The target was acylphosphatase from Lachnospiraceae.

Target sequence: MQRRQLIFSGRVQGVGFRFTAGNIASDLGLTGWVKNNLDGTVTMEVQGDSLKIYQLIKELKNDGYIEIEHIESCSKDIVDNESKFRTIY

Starting minibinder sequence: DEEEKEEAAKEATQLTLEAMKDLFGVSDKTAKKVLKKGLKVGRKAIKKGDSKKKAKRKIRRELKRLYEEGIVEESFIDDLIIDLIFAVAELMQ

All structures and outcomes below were predicted computationally, and none has been tested at the bench.

## Mutant 1: L15→V and L23→I

Swapping L15→V and L23→I in binder helix 1 gave a predicted loss against the starting design. L15 had rested on target L51 and Y54, and L23 on target I57 and I71, but the mutant could not be placed reliably. Both new side chains branch close to the backbone, which may have suited the helix or its packing less well, though neither swap was tested alone.

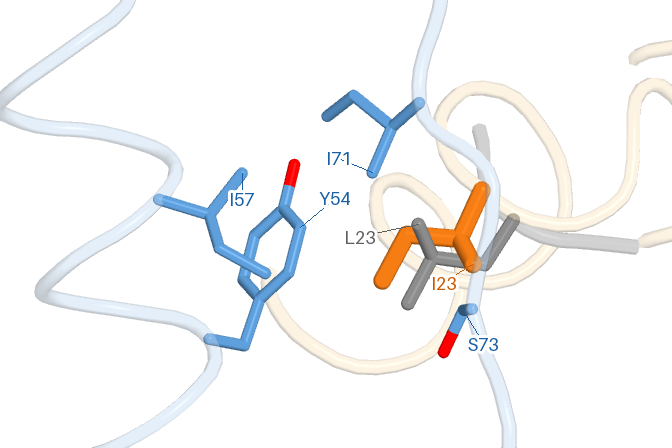
Binder swap L23→I near target Y54, I57, I71 and S73, with the old side chain gray, the new one orange and target residues blue. These views use one predicted model apiece and draw its polar contacts as dashes; only those that persist from model to model count as bonds in the text.

## Mutant 2: L80→I

The predicted effect of L80→I, in binder helix 4, was neutral. Leucine had touched target Q2, R4 and S50, and isoleucine kept Q2 and R4 while giving up S50. A hydrophobic side chain of equal size was apparently an adequate substitute, but the starting design remained the baseline.

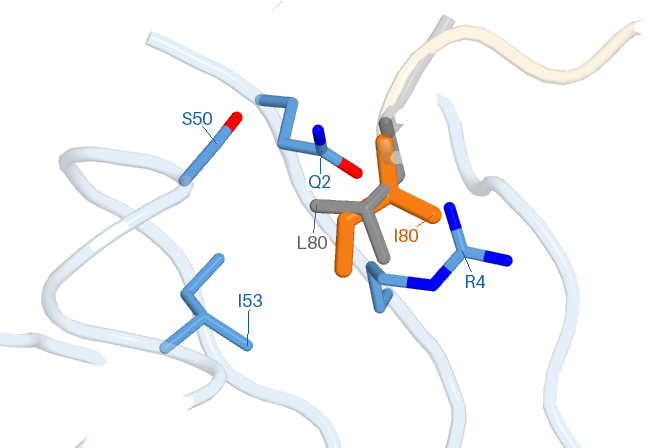
Binder swap L80→I beside target Q2, R4, S50 and I53.

## Mutant 3: L15→D

In binder helix 1, L15→D was predicted to boost binding. The leucine had lain against target L51 and Y54, whereas aspartate formed a salt bridge with target K58, and binder E18 lost its own bridge to that lysine. Position 15 may have been the better place from which to meet the positive charge, even at the cost of hydrophobic contact. D15 was carried into the new baseline.

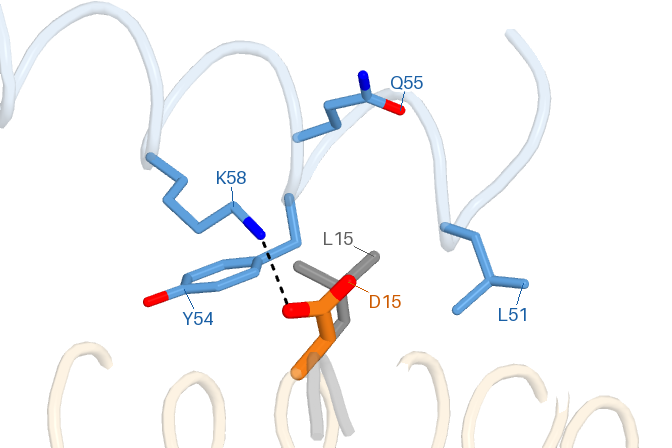
Binder swap L15→D with target L51, Y54, Q55 and K58.

## Mutant 4: L23→R and D83→Y

A large predicted loss followed L23→R in binder helix 1 and D83→Y in helix 4. L23 had nestled against target I57, I71 and S73, while D83 had hydrogen-bonded to target Q2 and S50. No dependable binding arrangement emerged. Either a charge on a mostly hydrophobic patch or a bulky ring at a small polar site could have been responsible.

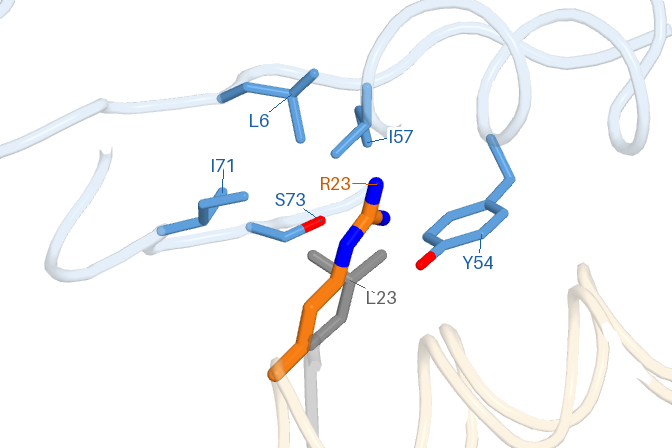
Binder swap L23→R, overlaid on the earlier design's pose, near target L6, Y54, I57, I71 and S73.

## Mutant 5: L80→A

The binder swap L80→A was expected to reduce affinity sharply. Leucine had spanned Q2 and R4 on a target strand and S50 on a target helix, and without it the binder's position became uncertain. Since isoleucine had been tolerated, alanine's methyl group was probably too small to fill this space.

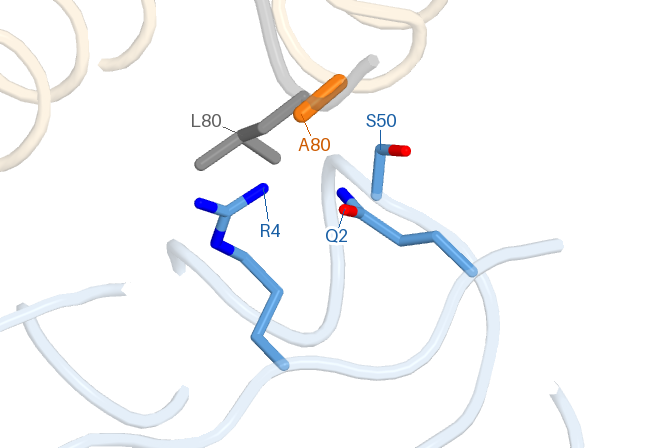
Binder swap L80→A facing target Q2, R4 and S50.

## Mutant 6: F24→V

For F24→V in binder helix 1, the predicted effect was negative. Phenylalanine had only grazed target R4, and valine made no consistent contact. Elsewhere, binder E18 and D22 stopped packing against target Y54, and binder L23 lost target I57. The ring may therefore have helped to position helix 1, despite contributing little direct contact.

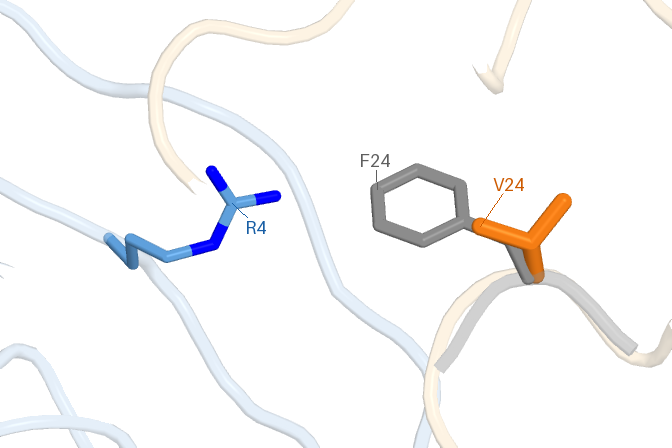
Binder swap F24→V near target R4.

## Mutant 7: L84→I

L84→I, in binder helix 4, was predicted to diminish binding greatly. The leucine had sat against target S50 and L51, and the mutant yielded no trustworthy pose. Because the two side chains match in size and are both hydrophobic, the result suggested that shape mattered here, more so than when the same swap was made at position 80.

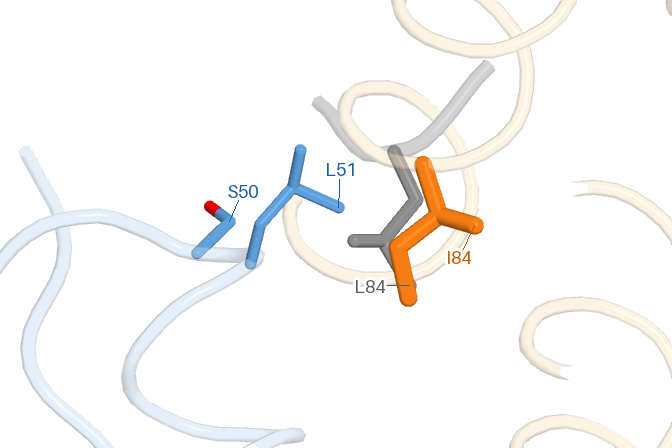
Binder swap L84→I next to target S50 and L51.

## Mutant 8: D78→S and L80→Q

Together, the binder swaps D78→S and L80→Q had a strongly negative predicted effect. D78, in the loop before helix 4, had formed a salt bridge with target R4, and L80 had covered target Q2, R4 and S50. The mutant complex was too uncertain to interpret. The pair removed both a charge and a hydrophobic surface from around the same arginine, and their shares of the loss could not be separated.

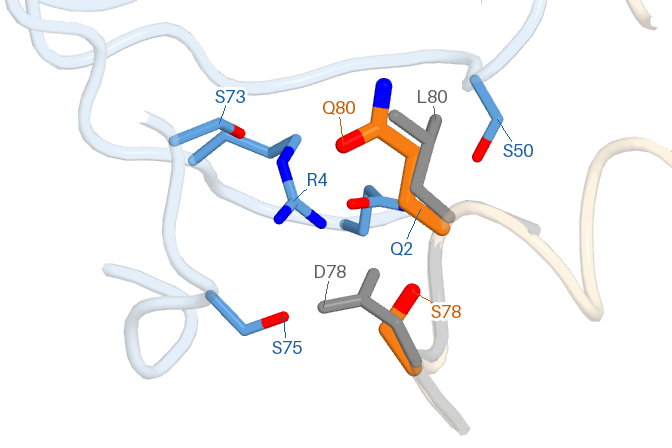
Binder swaps L80→Q and D78→S, overlaid on the earlier design's pose, with target Q2, R4, S50, S73 and S75.

## Mutant 9: D78→H

On its own, D78→H in the binder loop produced a large predicted loss. Aspartate had paired with target R4, and the histidine mutant found no well-defined position on the target. Histidine is mostly uncharged at neutral pH and cannot replace a carboxylate, so this salt bridge was likely an important anchor.

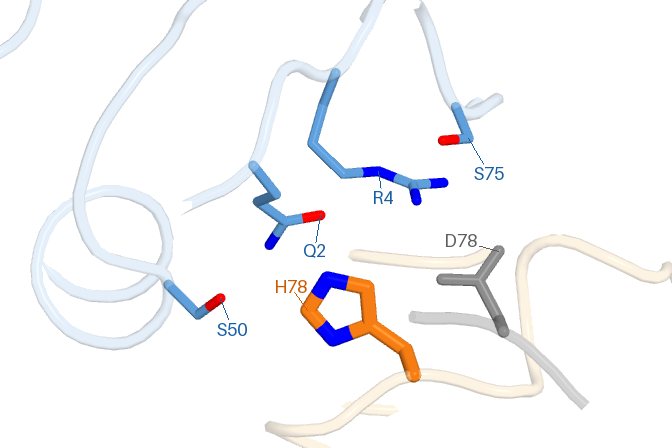
Binder swap D78→H with target Q2, R4, S50 and S75.

## Mutant 10: A12→R and D79→I

Predicted binding was essentially unchanged by A12→R in binder helix 1 and D79→I in helix 4. Position 12 brushed target L51 both before and after. I79 made fuller contact with target Q2 than aspartate had, but binder E18 and D22 lost their packing against target Y54, and D22 also lost its hydrogen bond to it. These changes may have cancelled out, and neither swap was kept.

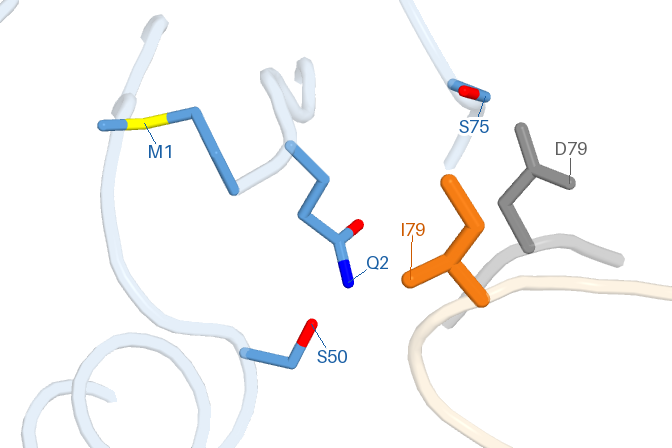
Binder swap D79→I near target M1, Q2, S50 and S75.

## Mutant 11: D15→L and D22→F

Combining D15→L with D22→F in binder helix 1 was expected to reduce affinity severely. D15 had bridged to target K58, while D22 had bridged to target K61 and hydrogen-bonded to target Y54. With both acids gone, no reliable pose remained. The starting design had formed an interface with L15, so the phenylalanine probably added to the cost of that reversal.

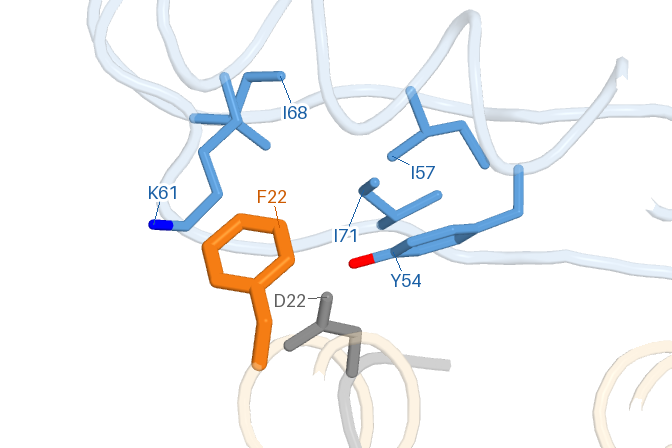
Binder swap D22→F among target Y54, I57, K61, I68 and I71.

## Mutant 12: L80→F

The binder swap L80→F gave a large predicted gain. Phenylalanine retained leucine's contacts with target Q2, R4 and S50 and also reached target I53, while binder D15 gained packing against target K58. The larger ring seemed to fill the space between target strand and helix more completely, consistent with isoleucine being neutral and alanine costly. F80 joined D15 in the baseline.

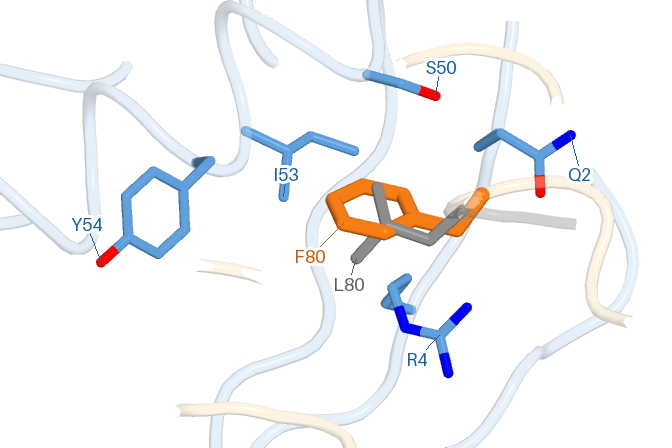
Binder swap L80→F with target Q2, R4, S50, I53 and Y54.

## Mutant 13: D83→T

In binder helix 4, D83→T was predicted to diminish binding substantially. Aspartate had hydrogen-bonded to target Q2 and S50 and had also packed against S50. Threonine kept only the bond to Q2. Its shorter, neutral side chain apparently could not serve both partners as the carboxylate had.

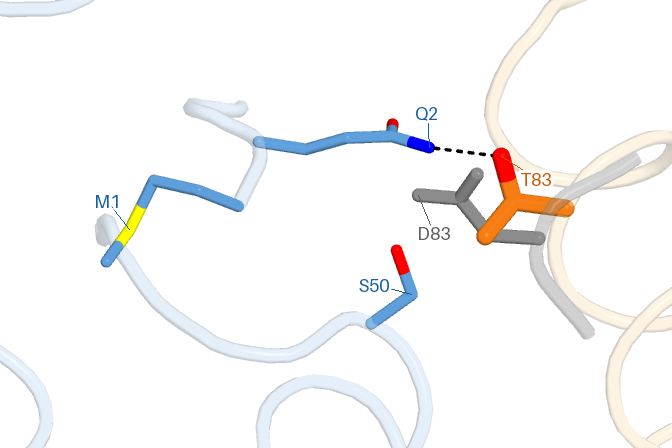
Binder swap D83→T beside target M1, Q2 and S50.

## Mutant 14: D22→W

The predicted effect of binder swap D22→W was negative. Aspartate's hydrogen bond to target Y54 and salt bridge with target K61 gave way to tryptophan packing against target K61, E69 and I71. Further along the helix, binder A12 lost its packing with target L51, as did binder D15 with target K58. The added surface seemed a poor exchange for specific polar bonds.

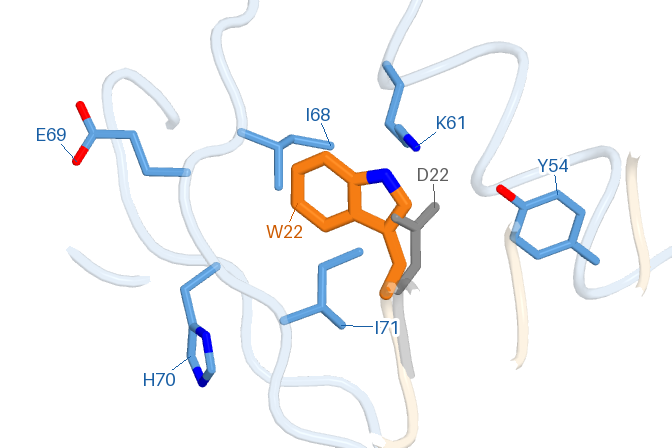
Binder swap D22→W near target Y54, K61, E69 and I71.

## Mutant 15: E18→D and D79→Y

E18→D in binder helix 1, paired with D79→Y in helix 4, was expected to enhance affinity. D18 lay against target Y54 as glutamate had, and Y79 touched target Q2 only lightly, like the aspartate before it. The contacts did not explain the gain, and neither swap could be credited individually. Both entered the baseline alongside D15 and F80.

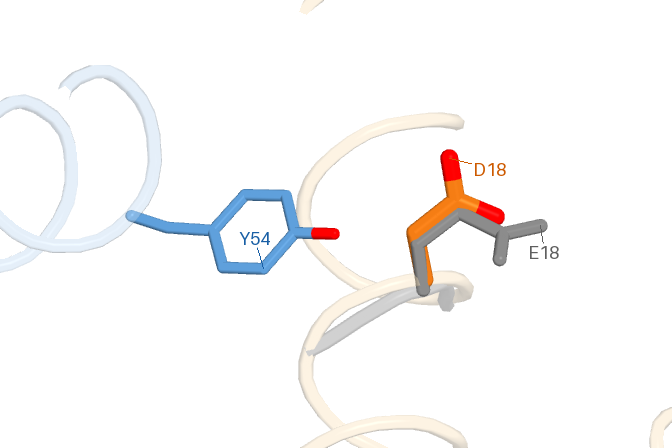
Binder swap E18→D next to target Y54.

## Mutant 16: T16→V

A predicted loss came from T16→V in binder helix 1. Threonine had made no persistent contact with the target, and valine only skimmed target L51. The swap replaced a hydroxyl with a methyl group at the interface margin, but the contacts gave no clear reason for the result.

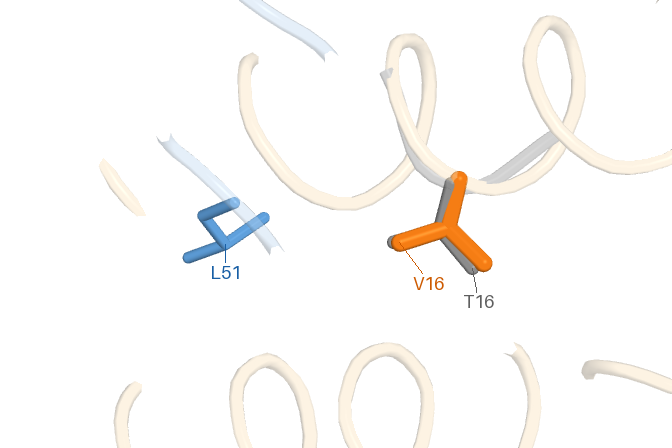
Binder swap T16→V near target L51.

## Mutant 17: Y79→D and L84→G

With Y79→D and L84→G in binder helix 4, the predicted effect was strongly negative. Position 79 still only grazed target Q2, but glycine lost leucine's hold on target S50 and L51 and scarcely reached target Y54. Binder F80 gained packing and a backbone hydrogen bond with that tyrosine, while binder D15 and D18 stopped packing against it and binder A12 left target L51. The pattern suggested that the binder had shifted on the target.

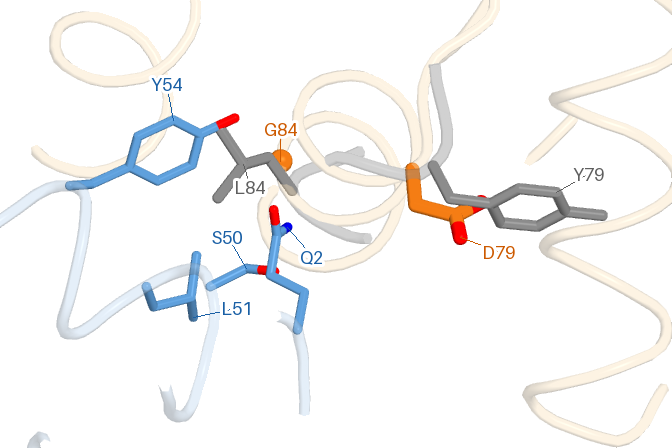
Binder swaps L84→G and Y79→D with target Q2, S50, L51 and Y54.

## Mutant 18: D28→E and L84→G

D28→E in binder helix 2, together with L84→G, was predicted to diminish binding. Position 28 had no lasting target contact in either form, and G84 only brushed target L51 and Y54. Binder F80 again engaged target Y54, while binder D18 lost its packing there, binder D22 its hydrogen bond, and binder A12 its contact with target L51.

The recurring rearrangement pointed to glycine, which has no side chain to pack and tends to destabilize helices. The milder loss than in mutant 17 hinted that Y79 helped, although the two also differed at position 28.

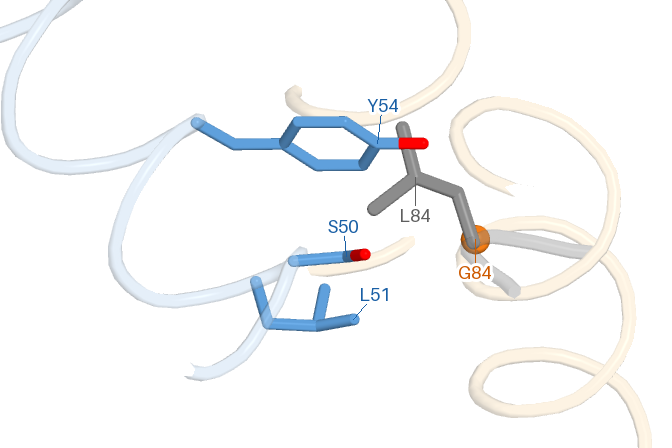
Binder swap L84→G facing target S50, L51 and Y54.

## Mutant 19: D22→M

The binder swap D22→M resulted in a large predicted loss. Methionine lay against target I57, K61 and I71, but lacked aspartate's hydrogen bond to target Y54 and salt bridge with K61. Binder F80 gained contact with target Y54, while binder A12, D18 and L23 lost their packing with target L51, Y54 and I57, respectively. As with tryptophan, new hydrophobic contact apparently could not replace polar bonds that helped align helix 1.

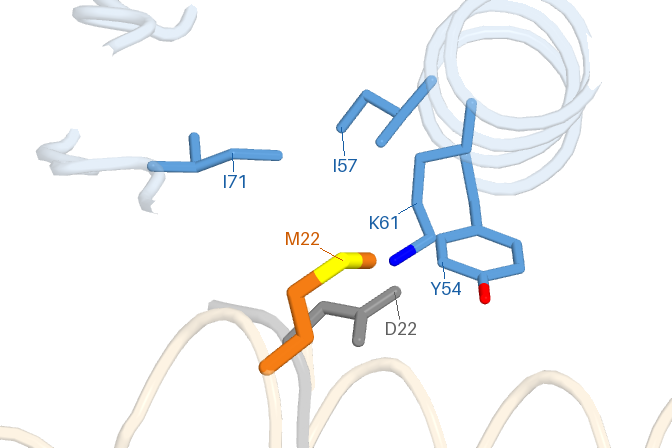
Binder swap D22→M among target Y54, I57, K61 and I71.

## The resulting design

The best design was mutant 15, which carried L15→D, E18→D, D79→Y and L80→F. It represented a large predicted gain over the start, and its interface was modelled with confidence.

Final minibinder sequence: DEEEKEEAAKEATQDTLDAMKDLFGVSDKTAKKVLKKGLKVGRKAIKKGDSKKKAKRKIRRELKRLYEEGIVEESFIDYFIIDLIFAVAELMQ

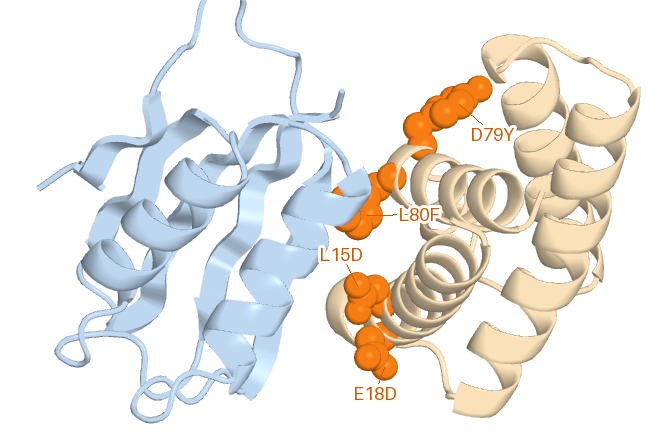
The whole final complex, with the target pale blue, the binder pale orange and side chains that differ from the start as orange spheres.

## What the predictions favored

Around binder helix 4, the predictions favored well-fitted hydrophobic side chains beside acids. Position 80 did best with phenylalanine, which in the final design met target R4, S50 and I53. Position 84 favored leucine against target S50 and L51, with binder A87 also touching L51. Aspartate was preferred at binder position 78 for its salt bridge to target R4, and at 83 for its contact with target Q2 and hydrogen bond to target S50.

Along binder helix 1, they favored acids facing the target's lysines: D15 opposite target K58, which binder E11 also reached, and D22 opposite target K61, where it could also hydrogen-bond to target Y54. Binder D15, D18 and A19 lay against that tyrosine, and binder A12 against target L51. Leucine at binder position 23 covered target I57, I71 and S73, though its replacements were tried only in pairs. Binder D18 and Y79 were likewise favored only as a pair.

The predictions argued against shrinking binder positions 80 or 24, reshaping or removing the leucine side chain at 84, and giving up the aspartates at 22, 78 or 83. Extra bulk was favored at position 80, where it extended existing packing, and disfavored at position 22, where it displaced a salt bridge and a hydrogen bond.